Tuning a minibinder against a short-chain alcohol dehydrogenase-like protein

A phenylalanine on a β-strand, with a proline right beside it, was the landmark of this site on the target, a short-chain alcohol dehydrogenase-like protein from Pseudomonadota. Nearby helices added a mix of nonpolar, polar and charged side chains. All structures were predicted and every outcome came from a model's scoring of the interface, with none of it checked by experiment.

Target sequence: MFDLSLRLEEAIVLITGGGRGNGASLAHGFAAAGATVIVTDIDLQTASATAKTISDNGGKAHAFPLDICDEAACRSLADHVHPEIGNITALINNAGLLFRAPFASDKSPEQWRRTLAVNVTGMFNTTHAFLPHLKATKGSILNIGSIHSFTSGLASLSSYVTSKGAVLQFTKALASELAADGIRVNGLAPGSFPTAMSEETRQDSSKLQAFLSHVPMGRTGEPHELVGPAVFLTSHLASYITGAMVPVDGGYLTR

Starting binder, 91 residues: MLEKVLEFGLQLYKAINKVFSKEEKLELWKALEEKDPKEASKKFIEKFKELAKKHGIDLPFEAFDNKESRKEIVFIARMALRRFAKELEEE

A model of the two together, with the target as the first chain:
């Protein structure tokens, strides 16, 4: 009959930027769903902490340091993972960074270069390195975009907005090209989560309400609220879904 | 074993990044540039033990006696030193 279970017990899921924030929540969620999770982060200490918590709760996790901007490092990790753990069944491209600065700022050129290097080139590097794994497993890719994949939104985010627009098109391009290999490629477009909101904004009720006035659900998202969509899109339950960037934004993009 | 290997790898990563000097990291990196992977691991282990002793770092080095633990630990070290090596090339 219909099998609505996630069937993730044999899944091997690699998450970039999994040592912190939404990445750590995704790692915990996939592990709770039964997957073996490979937590990577530029900082091994944070990746190891996430992996340790998963293991302490009875899950299966590994941790590795990874600078996704280093193409050779991405390839080396893929070559190491295959014989030691197995071919990954899902790649979660979550690592990214955000700078808030006026376009005219003297820091803008460097922030532009760093933002594209991490959010765009880094995503290419990990995906290219792990493509042999995903071909072997007929696996899937989940790219973490943003509501800014679709709209500019707030001022002082031009490099970030540009990079997330590129992630949207990358998702569509790879979905089309890799479908013949049995590989699905989708994304999430997160909206307003606490880590995207400054401490000053959280502490000031009028600033908080002004911010939330753009969110029909009237609240920020909790990091764990990215887990369900992510697990669904990488599971067999999403077998006919490819090339989709799914908003997880409390309705932000409806207005 | 996997949790113990991860903890050893984390302590090694911290030593490389926070304790060893630029010159000491370069020595470790040069050991890992050996073309033969087995020789690279051997040279790295010998140099790392030497530097650990110099700095008073007490780790259960018998972890290097197990093939699988050795592979994991050396791989983590290589990844940590790659960031340093790339920075050195850009100078």
């Amino acid at each position: 009959m219909f099998d609505l279970s996630l069937r993730l017990e044999e899944a091997i899921v690699l998450i970039t930027g999994g040592g912190r924030g939404n990445g750590a929540s995704l790692a915990h969620g996939f592990a709770a769903a039964g997957a073996t999770v490979i937590v990577t982060d530029i900082d091994l200490q944070t990746a190891s902490a996430t992996a340790k918590t998963i293991s302490d709760n009875g899950g299966k996790a590994h941790a590795f340091p990874l600078d996704i901007c280093d193409e050779a490092a991405c390839r080396s990790l893929a070559d190491h993972v295959h014989p030691e753990i197995g071919n990954i069944t899902a790649l979660i491209n979550n690592a990214g960074l955000l700078f808030r600065a006026p376009f005219a700022s003297d820091k803008s050129p460097e922030q532009w270069r760093r933002t594209l290097a991490v959010n765009v080139t880094g995503m290419f590097n990990t995906t290219h390195a792990f493509l042999p794994h995903l071909k072997a497993t007929k696996g899937s890719i989940l790219n973490i975009g943003s509501i800014h994949s679709f709209t500019s939104g707030l001022a002082s985010l031009s490099s970030y907005v540009t990079s997330k627009g590129a992630v949207l098109q990358f998702t569509k391009a790879l979905a089309s090209e890799l479908a013949a290999d049995g590989i699905r490629v989708n994304g999430l477009a997160p909206g307003s989560f606490p880590t995207a909101m400054s401490e000053e904004t959280r502490q000031d009720s009028s600033k908080l309400q002004a911010f939330l006035s753009h969110v029909p659900m009237g609240r920020t998202g909790e990091p764990h609220e990215l887990v369900g969509p992510a697990v669904f899109l990488t599971s067999h339950l999403a077998s006919y879904i490819t090339g989709a960037m799914v908003p997880v934004d409390g309705g932000y993009l409806t207005r | 074993m996997l949790e113990k290997v991860l903890e050893f790898g984390l302590q090694l990563y911290k030593a490389i990044n926070k304790v060893f000097s630029k010159e000491e990291k370069l020595e470790l990196w040069k050991a890992l540039e050996e073309k033969d992977p087995k020789e690279a691991s051997k040279k790295f282990i010998e140099k790392f033990k030497e530097l650990a002793k110099k700095h008073g770092i007490d780790l259960p080095f018998e972890a290097f006696d197990n093939k699988e633990s050795r592979k994991e630990i050396v791989f983590i070290a290589r990844m940590a030193l790659r960031r340093f090596a790339k920075e050195l090339e850009e100078e």

The binder met the target through its helices 1 and 5. Mutations always refer to the binder, and each design was made from the running best and compared with it.

1. E72A with F75T underperformed badly in silico. In the starting binder, both helix 5 residues lay against the target's F64, and F75 also reached S76, L77 and H80 on a target helix. The model could not place the variant reliably, so there were no new contacts to read. Losing a large aromatic ring from that surface was a plausible cause, but shortening E72 may also have hurt. The starting design remained the running best.

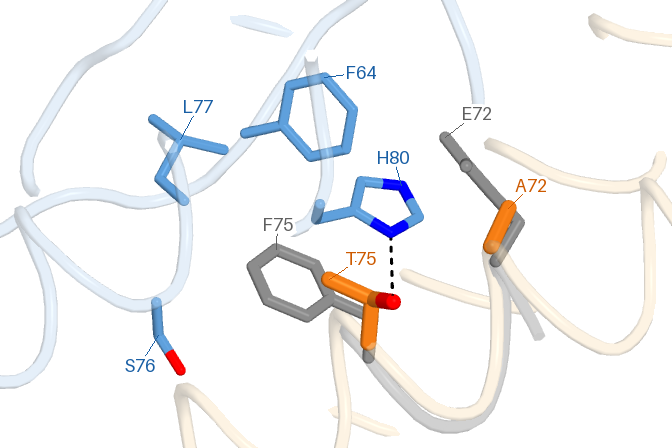
F75T and E72A near target F64, S76, L77 and H80, with old side chains in gray, new ones in orange and target residues in blue. Each close-up shows one of several predicted models, with close polar atoms joined by dashes; the text goes by what most predictions agree on, which may be fewer bonds.

2. E3S with Y13N was expected to be a stronger binder. On helix 1, E3 had sat close to the target's D56, putting like charges together, whereas the neutral serine only grazed that area. Y13 had hydrogen-bonded to the backbone of target I42 and rested on L44 and P65. The smaller N13 kept the L44 contact and hydrogen-bonded to target Q45 instead. Elsewhere, binder L2 and E72 picked up target H62, and binder I76 met L44, while binder L10 lost L44 and R82 lost target A72. Charge relief and the new amide pairing were both reasonable explanations, and this pair became the running best.

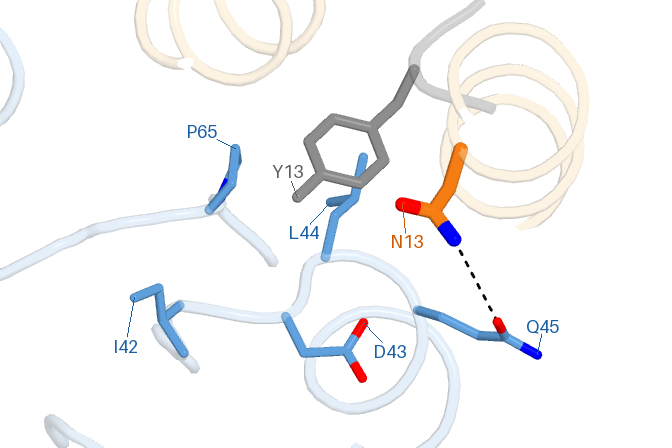
Y13N with target I42, D43, L44, Q45 and P65.

3. The combination of L2F, K71L and R83K was far inferior by the score. Before the change, L2 had rested on target H62, K71 had formed a salt bridge with target E84, and R83 had leaned on target I42. No trustworthy pose emerged afterward. Leucine could not have kept the salt bridge, and phenylalanine might have crowded the start of helix 1, but the damage could not be pinned on any one mutation. None was kept.

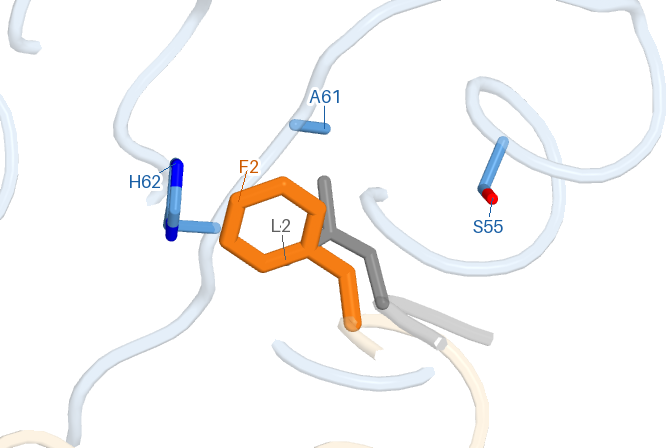
L2F laid onto the earlier design's pose, with target S55, A61 and H62.

4. L10I with F75N was expected to be a much weaker binder, and it too was dropped. L10 had lain against target Q45 and S48, and F75 had still covered the patch around target F64. The variant's placement was too uncertain to interpret. A small polar residue at position 75 had again accompanied a collapse, which suggested that the patch needed nonpolar bulk, although the β-branched isoleucine could have contributed.

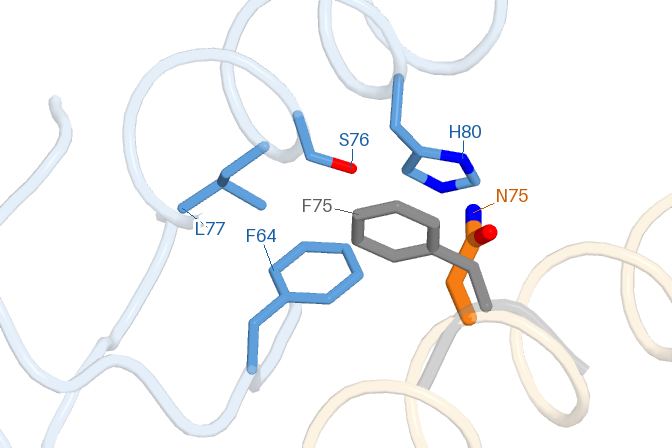
F75N superimposed on the earlier design's pose, with target F64, S76, L77 and H80.

5. L6I with K71R outperformed the running best in silico and replaced it. Both positions faced the target, one from helix 1 and one from helix 5. L6 had contacted target A51, K52 and A63, while isoleucine gave up A63 for S48 and so sat wholly against one target helix. R71 preserved the salt bridge to target E84 and also packed against that residue, as its longer side chain and flat guanidinium group allowed. Either of these conservative swaps might have supplied the gain.

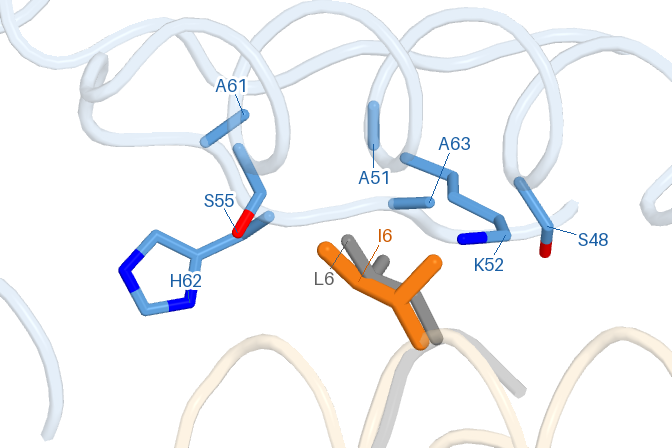
L6I with target S48, A51, K52, S55, A61, H62 and A63.

6. With L10M and F75Y, the design underperformed by a wide margin in silico. M10 held on to target S48 but lost Q45. Y75 still lay on target F64, L77 and H80, and it added hydrogen bonds to S76 and to the backbone of S76 and L77. These contacts did not explain such a large drop. One possibility was that the hydroxyl fitted poorly in a snug, largely nonpolar spot, which would agree with the threonine and asparagine results, but the methionine was not ruled out. The running best stood.

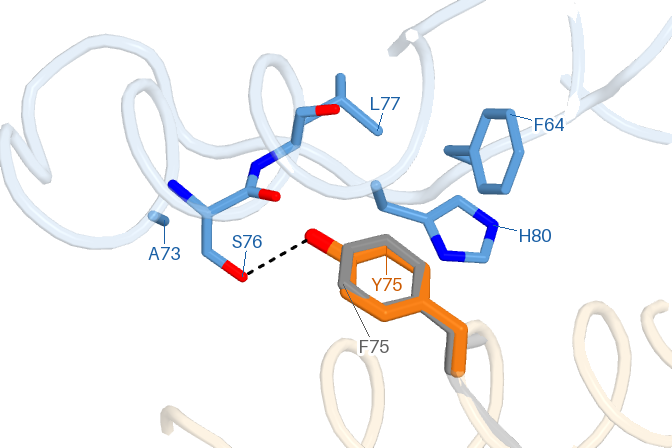
F75Y with target F64, A73, S76, L77 and H80.

7. L10A with K14D came out about level by the score. Alanine gave up the leucine's packing on target Q45 and S48, and its backbone hydrogen-bonded to Q45. K14 had had no lasting partner in the running best, while D14 both touched and hydrogen-bonded to Q45. Binder S3 gained a hydrogen bond to target D56, E7 met target K52, and binder I76 moved from target L44 to P65, but L2 and E72 lost their contacts with target H62. Gains and losses may have cancelled, and the pair was not carried forward.

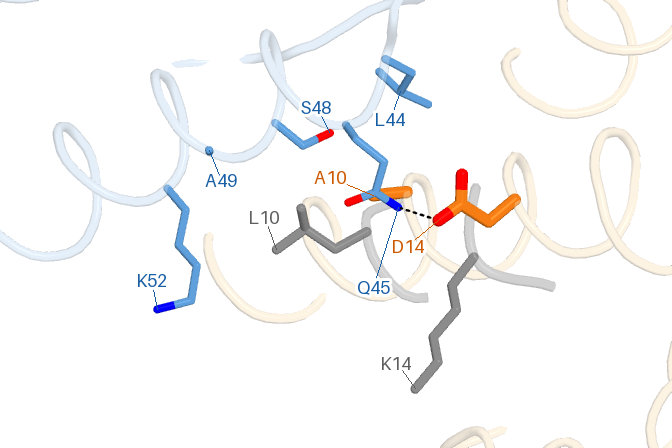
L10A and K14D with target L44, Q45, S48, A49 and K52.

8. Together, L10A, R78K and A80T gave a design expected to be a stronger binder, and it became the running best. A10 again exchanged side-chain packing for a backbone hydrogen bond to target Q45. On helix 5, position 78 had no consistent target contact as either residue, and position 80 only brushed the target before and after. Binder S3 gained hydrogen bonds to target S55 and D56, binder I76 shifted from target L44 to P65, and L2 lost its packing on target H62. A smaller residue at position 10 may have let helix 1 settle differently, but L10A had brought no net gain alongside K14D, so it could not take the credit alone.

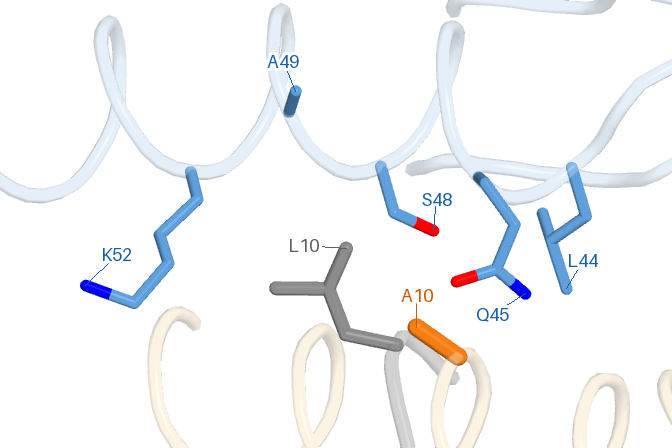
L10A with target L44, Q45, S48, A49 and K52.

9. R71H performed about the same in silico. Histidine still packed against target E84, with a hydrogen bond in place of the arginine's salt bridge. This single mutation suggested that a full positive charge was not essential as long as the side chain could donate a hydrogen bond to the carboxylate. That also fitted the lysine seen earlier and the poor result of the design containing leucine. R71 stayed.

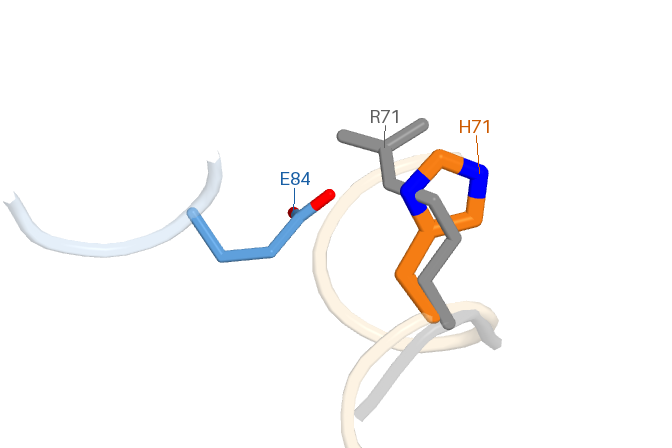
R71H with target E84.

10. L2Q was superior by the score and was carried forward. By this stage L2, at the start of helix 1, only skimmed target S55, A61 and H62. Glutamine hydrogen-bonded to the backbone of A61 and to H62, both on the target strand leading to F64. Because nothing else was mutated, the gain belonged to this position. The likely reason was that a flexible amide could satisfy polar groups along the strand, which neither leucine nor phenylalanine could do.

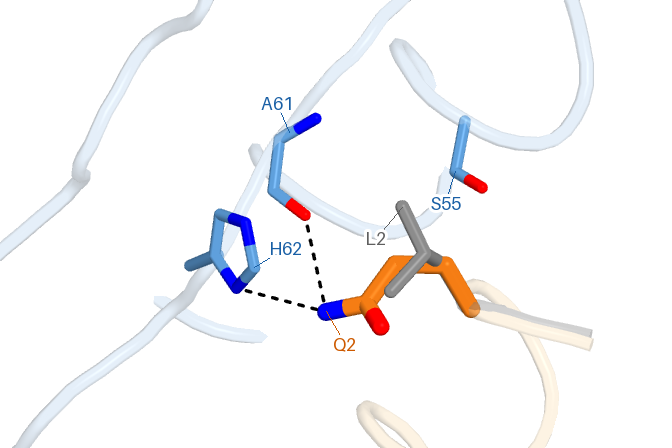
L2Q with target S55, A61 and H62.

11. E7D, L28Q and E50K together underperformed in silico and were discarded. On helix 1, E7 had hardly reached target K52, whereas D7 formed a salt bridge with it. Positions 28 and 50, on helices 2 and 3, had no regular target contact in either design. However, binder S3 lost its hydrogen bonds to target S55 and D56, the backbone of A10 switched from target Q45 to S48, and binder I76 regained target L44. Helix 1 seemed to have shifted, perhaps because the distant mutations disturbed the binder's own fold.

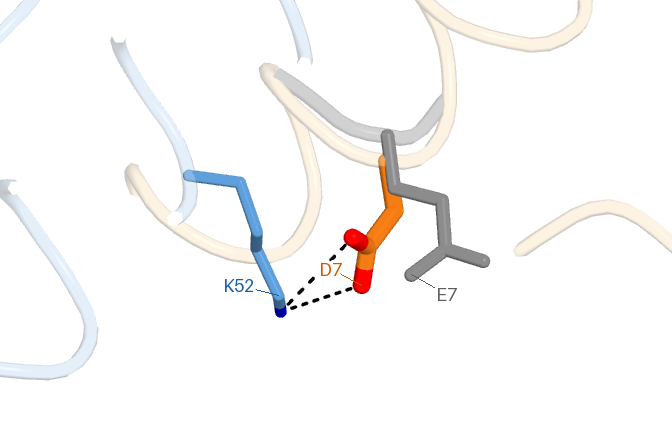
E7D with target K52.

12. I76F alone was expected to be a far weaker binder. On helix 5, I76 had nestled against target F64 and P65, right beside binder F75. With phenylalanine there, the model found no dependable binding pose. Both side chains are hydrophobic, so size and shape were the probable issue, with the rigid ring too bulky for a space that suited isoleucine. The running best kept I76.

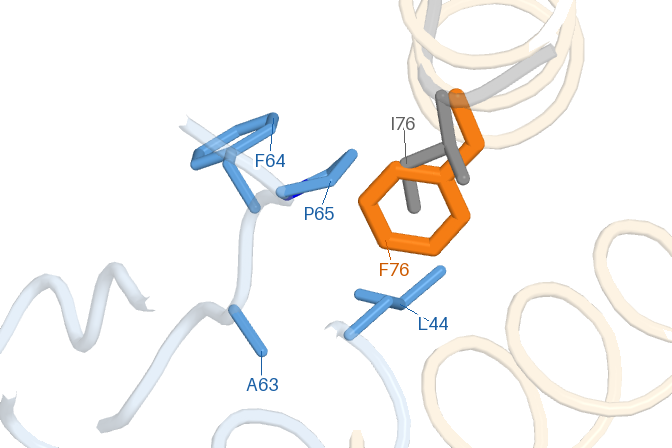
I76F with target L44, A63, F64 and P65.

13. For E7D with E68K, the predicted binding was essentially unchanged. D7 packed against target K52 and formed the salt bridge that the glutamate had lacked. On helix 5, E68 had made no persistent contact, while K68 hydrogen-bonded to the backbone of target E84. Such polar contacts may have added little because they had to compete with water. Neither mutation was adopted.

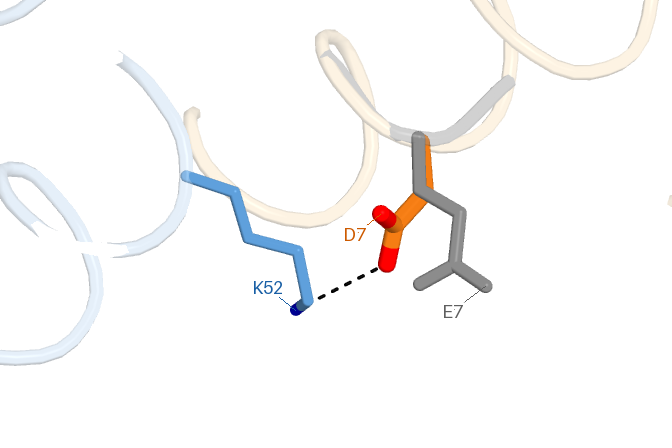
E7D beside target K52.

14. Pairing E7D with K14D produced a near tie by the score, leaving the running best in place. D7 again packed on target K52 and formed a salt bridge with it, and binder S3 gained a hydrogen bond to the same lysine. Position 14 only grazed target Q45, whether as lysine or aspartate. With E7D now in two neutral designs, the salt bridge looked dispensable, and the loss in design 11 more likely involved L28Q or E50K.

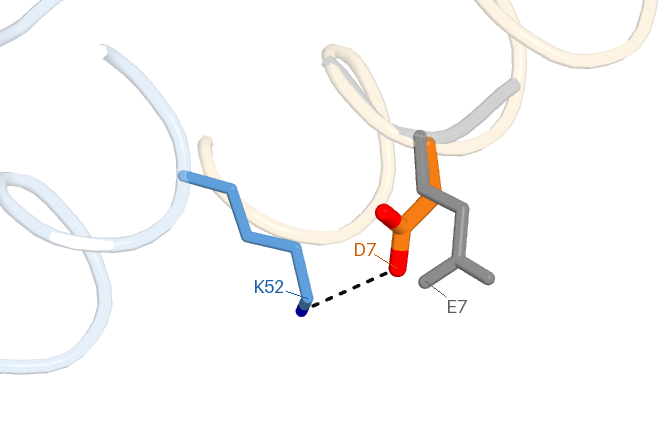
E7D and the target's K52.

15. A63I with R83Y neither outperformed nor underperformed in silico. Binder position 63, on helix 4, stayed clear of the target as either residue. On helix 5, R83 had leaned on target I42, and tyrosine let that contact go, while neighboring R82 gained packing on target D70 and A72. The I42 contact therefore seemed either minor or replaceable. These mutations were not kept.

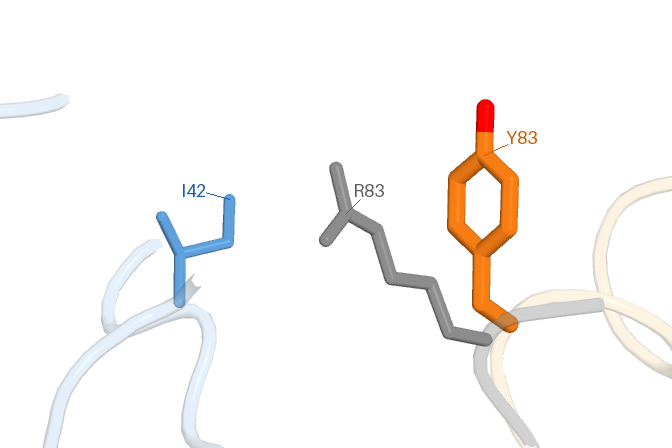
R83Y with target I42.

The overall best was design 10, which carried L2Q, E3S, L6I, L10A, Y13N, K71R, R78K and A80T. It was far superior to the start by the score, and its interface was predicted with confidence.

Final sequence: MQSKVIEFGAQLNKAINKVFSKEEKLELWKALEEKDPKEASKKFIEKFKELAKKHGIDLPFEAFDNKESRREIVFIAKMTLRRFAKELEEE

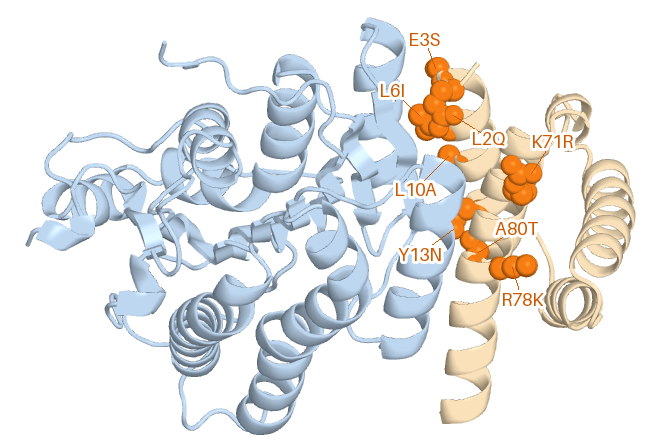
The whole final complex, with the target in pale blue, the binder in pale orange and side chains that differ from the start as orange spheres.

For this target, the predictions favored a closely fitted nonpolar center on helix 5. Binder F75 covered target F64, S76, L77 and H80, binder I76 sat on F64 and P65, and M79, which was never varied, lay on P65 and A73. Around that center, they favored a hydrogen-bond donor such as arginine or histidine at position 71 for target E84. The best design also retained E72 against target H62 and F64, and R82 and K86 in salt bridges with target D70.

On helix 1, the predictions favored glutamine at position 2 for target A61 and H62. With less certainty, since these arrived in combinations, they favored a small neutral residue at 3 near target D56, isoleucine at 6 against the target helix bearing A51, and alanine at 10 and asparagine at 13 facing target Q45. They argued against an aromatic ring at position 76, polar replacements for F75 (even tyrosine) and probably an acid next to target D56. Extra polar contacts from positions 7, 14 and 68 brought no predicted benefit.